# Binder design review: a Bacteroidales helix-turn-helix transcriptional regulator

A loop arginine marks one side of the binding site on this target, a helix-turn-helix transcriptional regulator from Bacteroidales. Much of the remaining site is helical and rich in phenylalanine. All structures and binding effects described here are computed predictions, not measurements.

Target sequence: MIQNKLFRDCLAAIPAEQKAEFDLSFGIAERISEILKAKRLIQKDFARLLNKRDSEISKWLTGRHNFTTQTIARIETALGSKLISIAH

Starting 64-residue minibinder: MEKLKRMIDEAEEALLNEEDVDYDKMLAEILNEMEKVLKSQKKPSKETFLLMFRFARAIEKYSQ

The predicted pose of the binder on its target:
């Protein structure tokens, strides 16, 4: 845990909607990375599979990309694995 | 703000590539710059919140 009080207080003050948005984008990126590791695929392999530039995939995997449902479906189909599910 | 963003970009890339760098020093320098930004903003912008979130995740990944 970071010991800086100012940073901790500001981090806790992030609006819930913004935190939820960040959690989603980073969570999807982490899930993709887990699948790639399990399949022994590197970023270049993933980029080729999706016909995307390495730089674009790098941005995806750092959690800085706002994924559309279309892109999620394309990734799930290409990897043969689910990224998300609908909560009940 | 651009300086902080670049520092965080470098830290995320270093962690992703498992680079052999002094992460303690790197993250301490980022925290110092983050403090300057936070003290300069009465209400942090969405961009600042994103950088804070990215930094917190980088610390978590390093700690694992």
């Amino acid at each position: 845990m970071i010991q800086n009080k100012l940073f901790r207080d500001c981090l806790a003050a992030i609006p819930a909607e913004q935190k939820a948005e960040f959690d989603l984008s980073f969570g999807i990126a982490e899930r993709i990375s887990e699948i790639l590791k399990a399949k022994r695929l590197i970023q270049k392999d993933f980029a080729r599979l999706l016909n995307k530039r390495d730089s674009e995939i790098s941005k995806w995997l750092t959690g800085r990309h706002n994924f559309t449902t279309q892109t999620i479906a394309r990734i799930e189909t290409a990897l043969g694995s689910k990224l998300i599910s609908i909560a009940h | 703000m651009e300086k902080l963003k670049r520092m965080i970009d470098e830290a995320e890339e270093a962690l992703l590539n498992e680079e052999d760098v002094d992460y303690d020093k790197m993250l301490a320098e980022i925290l110092n710059e983050m403090e300057k930004v936070l003290k300069s903003q009465k209400k942090p912008s969405k961009e600042t919140f994103l950088l804070m979130f990215r930094f917190a995740r980088a610390i978590e990944k390093y700690s694992q």

Binder helix 1 faces that arginine, R64. Helix 2 lies against target N4, L6, F7 and C10, while helix 3 spans target F7, F22 and F26. Each step makes replacements in the template, meaning the best binder so far, and is compared with it.

## Step 1

Predicted binding after F to L at position 53 is much stronger. On helix 3, the phenylalanine lies against target F22, D23 and F26, whereas leucine meets I14, K19 and F22. The smaller side chain may let the binder settle differently, since helix 1 gains contacts with target Q43, S58 and T62. This variant becomes the template.

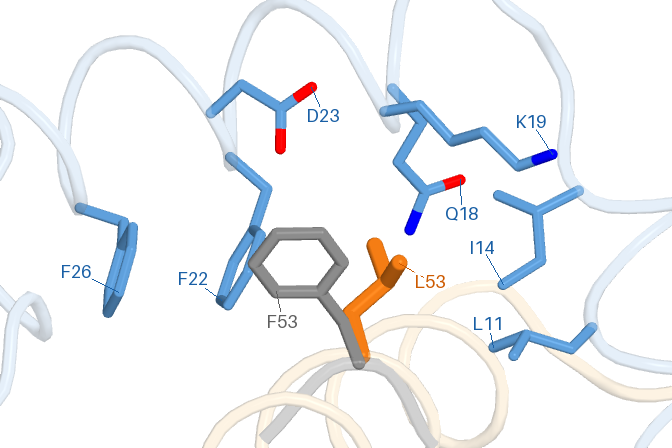
F to L at position 53, with the old side chain gray, the new one orange, and target residues including I14, K19 and F22 blue. These views use one predicted model apiece and draw its polar contacts as dashes; the text goes by what most predictions agree on, which may be fewer bonds.

## Step 2

With A to W at position 56, the binder is expected to associate about as readily as the template, which is kept. Alanine touches target L11 and tryptophan also reaches F7, so this helix 3 position seems to accept bulk without profiting from it.

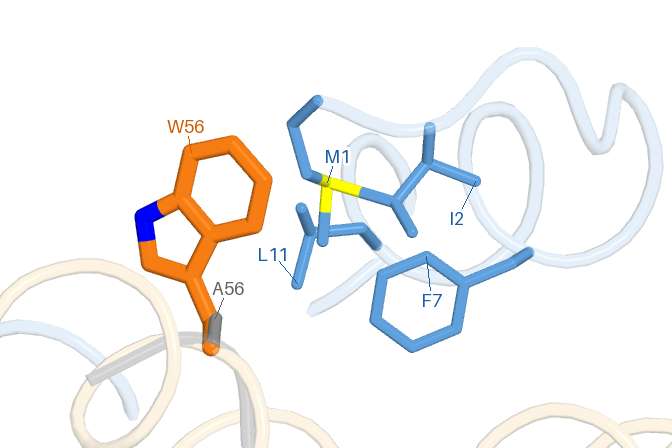
A to W at position 56, beside target F7 and L11.

## Step 3

The variant with E to D at position 12 and M to I at position 52 is predicted to bind better. The shorter acid keeps target T62 but loses a salt bridge to R64. Isoleucine retains methionine's contacts with target F7, C10 and L11 and adds I14. Its branched shape may suit this nonpolar patch, though neither replacement is tested alone. Both carry forward.

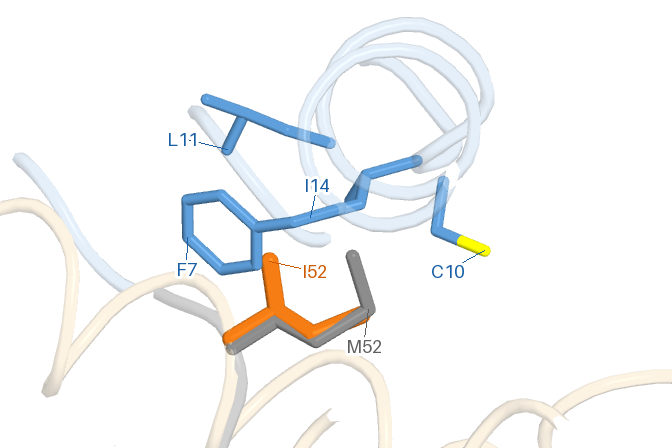
M to I at position 52, among target F7, C10, L11 and I14.

## Step 4

Given L to P at position 50 and A to V at position 56, affinity is expected to decrease. Valine adds target F7 to alanine's L11 contact, but proline gives up leucine's hold on target F22. Lacking a backbone amide hydrogen, proline may also distort helix 3. Neither is kept.

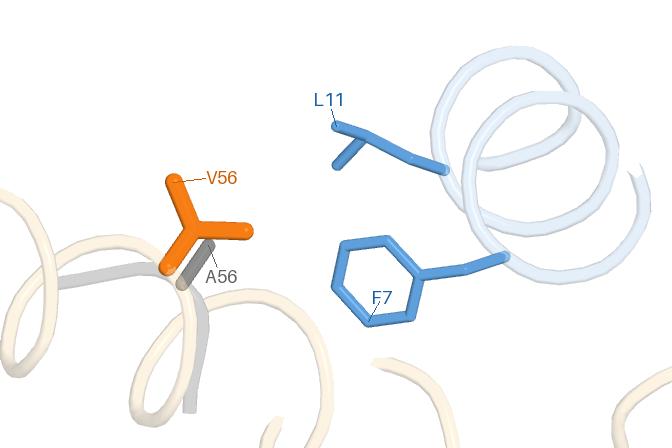
A to V at position 56, near target F7 and L11.

## Step 5

For K to D at position 46 and R to E at position 54, modelled binding is far lower. Aspartate only grazes target Q18, losing lysine's packing and backbone hydrogen bond. Glutamate keeps target F22 and trades R64 for F26. Removing the like-charge pairing of two arginines apparently cannot offset the losses, which extend to helix 1. The template stands.

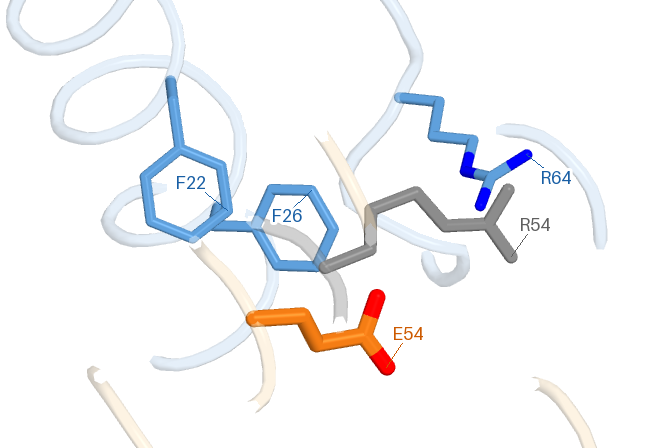
R to E at position 54, with target F22, F26 and R64.

## Step 6

Computed binding after I to Y at position 52 and L to G at position 53 is much weaker, and the pair is dropped. The original side chains together cover target F7, C10, L11, I14, K19 and F22. The variant cannot be placed reliably, so crowding by tyrosine and a cavity left by glycine are only plausible explanations.

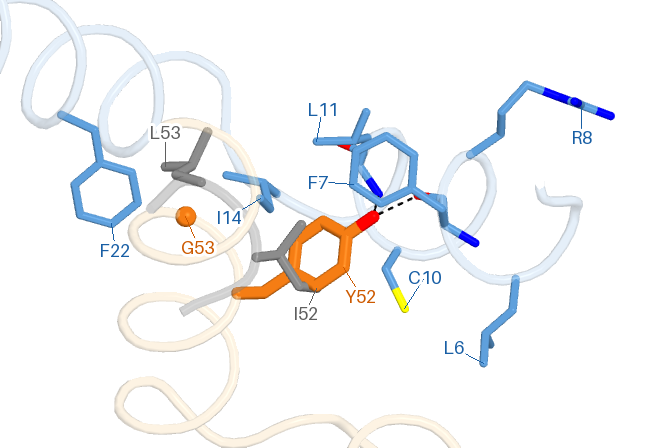
I to Y at position 52 and L to G at position 53, with target F7, I14 and F22.

## Step 7

With L to F at position 38 and L to Y at position 53, the binder is predicted to associate less readily. Position 38 shifts from target L6, F7 and C10 to C10 and A13. Tyrosine hydrogen-bonds to target D23 but leaves I14 and K19, sitting much as the starting phenylalanine does. Either ring may fit poorly, and both leucines stay.

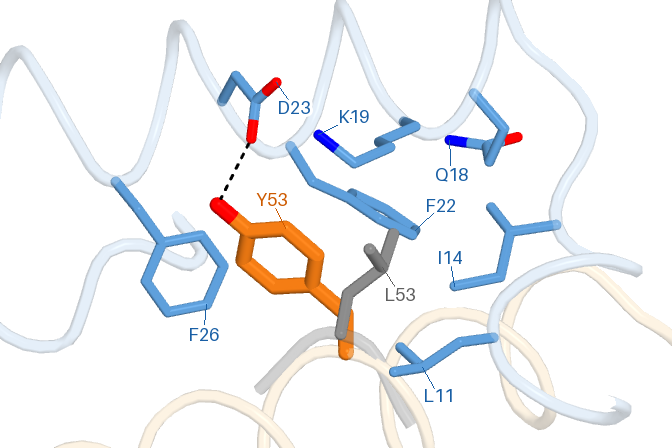
L to Y at position 53, near target F22, D23 and F26.

## Step 8

The variant with L to A at position 38 is judged far worse in predicted binding and is discarded. No dependable bound arrangement emerges. Leucine reaches from helix 2 to target L6, F7 and C10, and a methyl group is probably too short to fill that space.

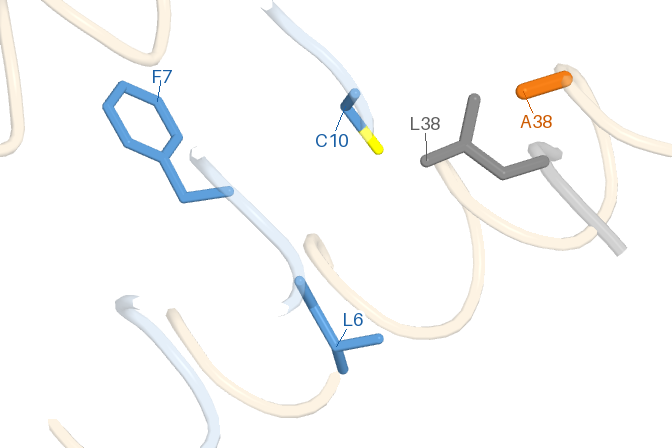
L to A at position 38, facing target L6, F7 and C10.

## Step 9

Given L to M at position 50, affinity is expected to stay about level. Both side chains rest on target F22, suggesting that either flexible hydrophobic residue serves. The template keeps leucine.

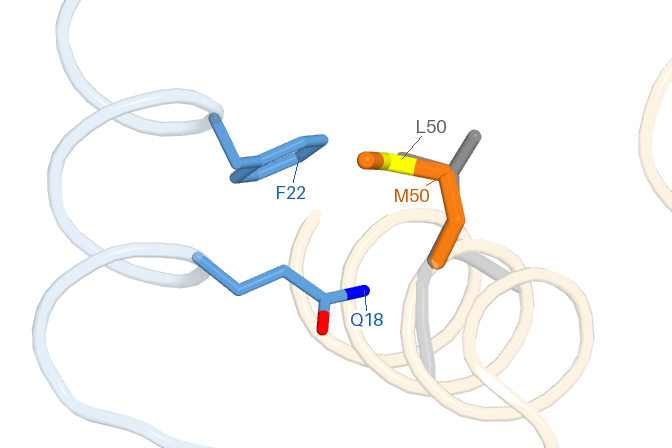
L to M at position 50, beside target Q18 and F22.

## Step 10

For E to R at position 13 and R to L at position 54, predicted binding is much lower. Binder E13 hydrogen-bonds to target S58 and forms a salt bridge with R64; arginine does neither. Leucine keeps target F22 and R64 and adds F26, but binder D12 and L16 lose contacts. The charge reversal may loosen helix 1. Neither replacement is retained.

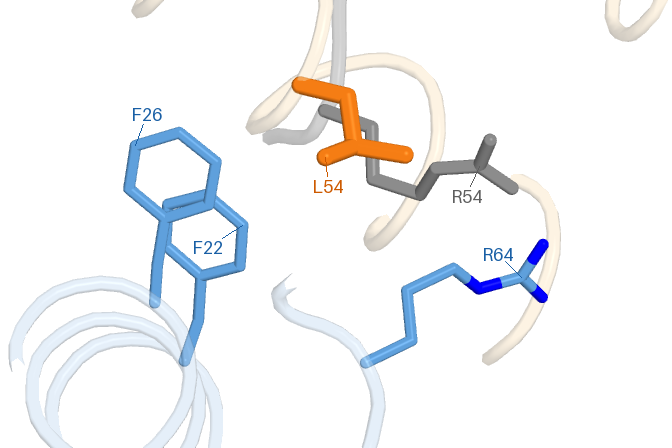
R to L at position 54, with target F22, F26 and R64.

## Step 11

Modelled binding after E to Q at position 13 and R to Y at position 54 is far weaker. Neutral glutamine also loses the links to target S58 and R64, while tyrosine adds target F26 to arginine's contacts. This suggests that position 13 needs an acid, although position 54 could share the blame. The template is unchanged.

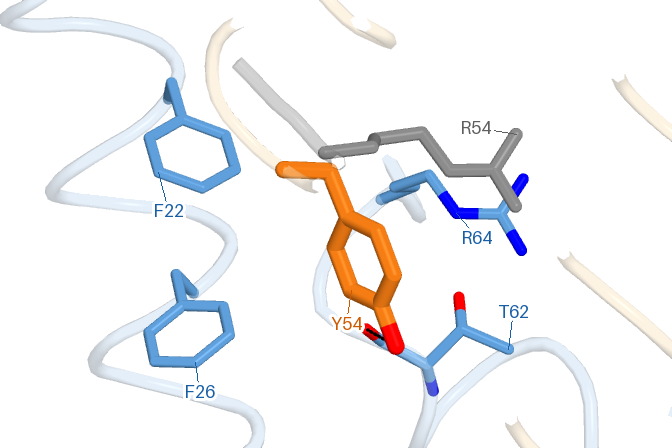
R to Y at position 54, near target F22, F26, T62 and R64.

## Step 12

With E to D at position 13 and F to Y at position 49, the binder is expected to associate about as readily as before. Aspartate preserves the bonds to target S58 and R64, and tyrosine covers target I14, P15 and Q18 as phenylalanine does. Conserving the charge and the ring seems sufficient. The template stays.

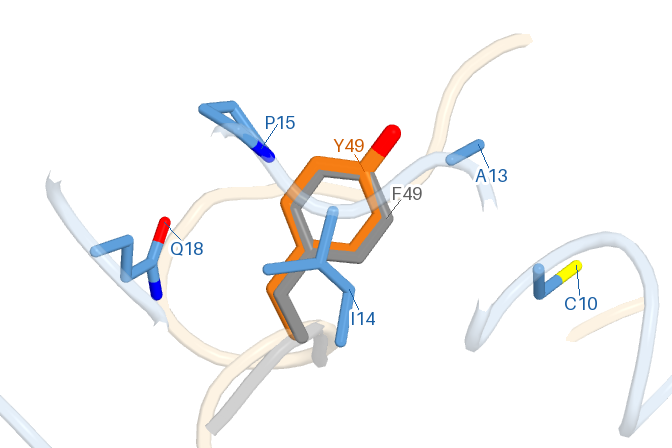
F to Y at position 49, beside target I14, P15 and Q18.

## Step 13

Set against the template, the variant with R to W at position 54 and R to L at position 57 is predicted to bind worse. Tryptophan still meets target F22 and R64, and leucine still meets F22 and F26, so local packing does not explain the decline. Binder E13 loses its bonds to target S58 and R64, which may contribute. Both arginines remain.

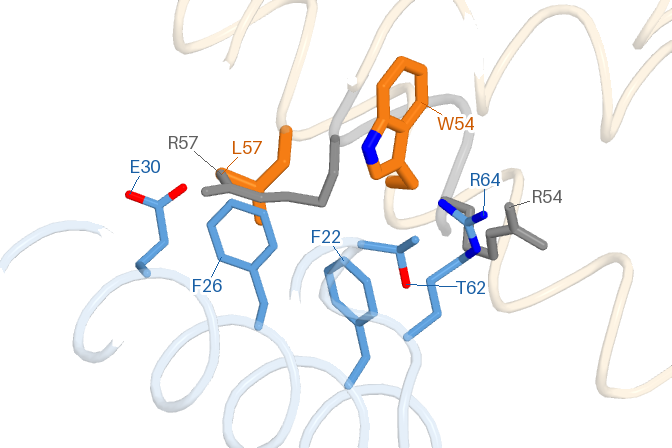
R to W at position 54 and R to L at position 57, with target F22, F26 and R64.

## Step 14

Given K to T at position 46 and F to Q at position 55, affinity is expected to fall sharply. Threonine touches target Q18 without lysine's backbone hydrogen bond. Glutamine loses phenylalanine's contact with target F7, plausibly because a polar amide covers a ring poorly. Either loss could matter, and the pair is set aside.

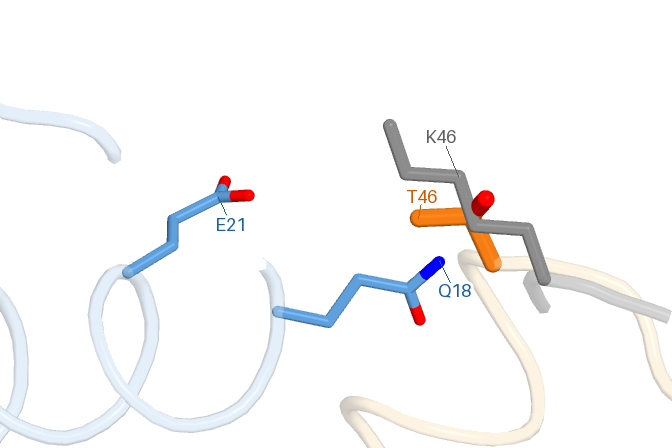
K to T at position 46, near target Q18 and E21.

## Step 15

For I to Y at position 52 alone, computed binding is far lower, with no trustworthy placement on the target. Tyrosine is thus damaging even without the glycine of step 6. The space isoleucine fills among target F7, C10, L11 and I14 is probably too tight or too nonpolar for a phenol ring. Isoleucine stays.

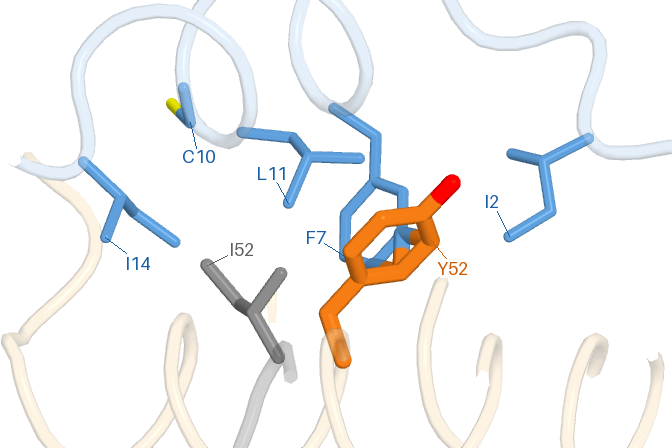
I to Y at position 52, among target F7, C10, L11 and I14.

## Step 16

Predicted binding after M to F at position 34 and K to N at position 46 is weaker. Phenylalanine touches target F7 as methionine does. Asparagine keeps the backbone hydrogen bond to target Q18 but loses the packing, hinting that lysine's long carbon chain is useful, though the new ring may also cost something. Neither carries forward.

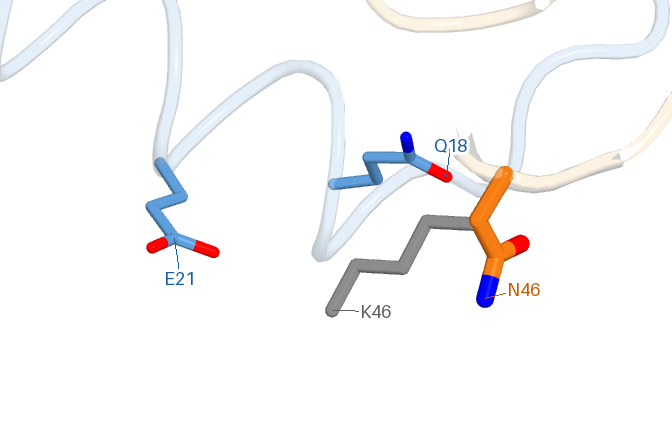
K to N at position 46, beside target Q18 and E21.

## Step 17

With L to F at position 27 and L to M at position 31, the binder is predicted to associate more readily. Position 27 has no persistent target contact either way, and position 31 keeps target N4 and F7, so direct contacts leave the gain unexplained. These helix 2 replacements may adjust the binder's own packing, as its A56 now reaches target F7. Both enter the template.

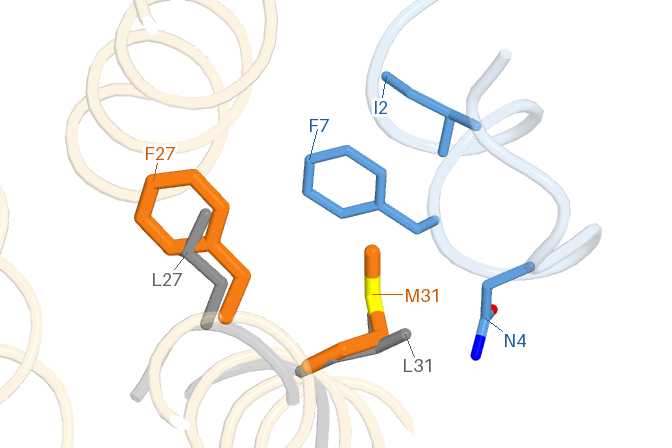
L to F at position 27 and L to M at position 31, with target I2, N4 and F7.

## Step 18

The variant with I to V at position 52 and L to I at position 53 is judged worse in modelled binding. The shorter valine loses target I14, while isoleucine adds target L11 and F26 to leucine's contacts. Binder R54 and R57 both leave target F22, suggesting a less favorable seating of helix 3. The template holds.

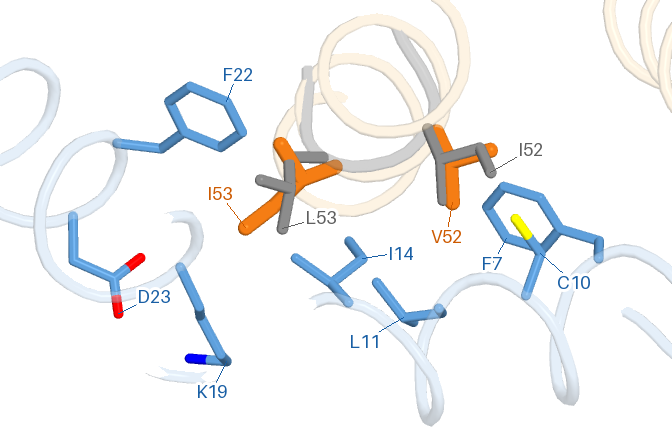
I to V at position 52 and L to I at position 53, near target L11, I14 and F22.

## The best design and what the target wants

The best design comes from step 17 and is predicted to bind far better than the start. It differs in carrying D12, F27, M31, I52 and L53.

Final sequence: MEKLKRMIDEADEALLNEEDVDYDKMFAEIMNEMEKVLKSQKKPSKETFLLILRFARAIEKYSQ

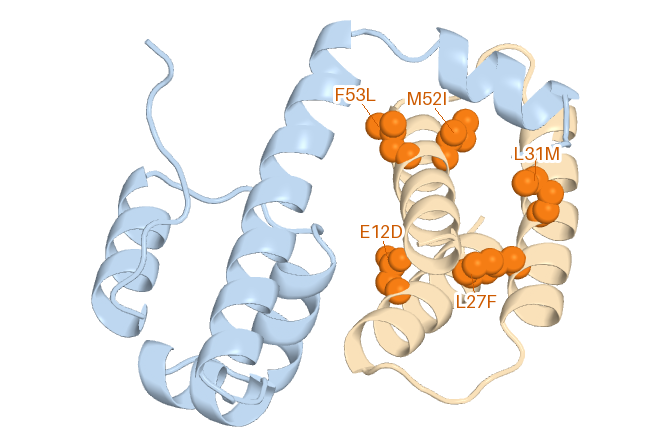
The whole final complex, with the target pale blue, the binder pale orange, and side chains that differ from the start as orange spheres.

The predictions favor medium-sized aliphatic side chains at the heart of the interface: binder L38 against target L6, F7 and C10, binder I52 between target F7 and I14, and binder L53 against target I14, K19 and F22. Around them, binder M31, M34 and F55 cover target F7. Position 49 accepts F or Y, position 50 L or M, and position 56 A or W.

At the edges, the predictions favor an acid at position 13 near target S58 and R64, lysine at 46 against target Q18, and arginine at 54 despite the nearby positive charge. These preferences are less certain because they rest on paired replacements.

The predictions argue against alanine at 38, tyrosine at 52 and aromatic rings at 53, and more tentatively against proline in helix 3 or a polar residue at 55. A close fit appears to matter more to this target than extra bulk or additional contacts.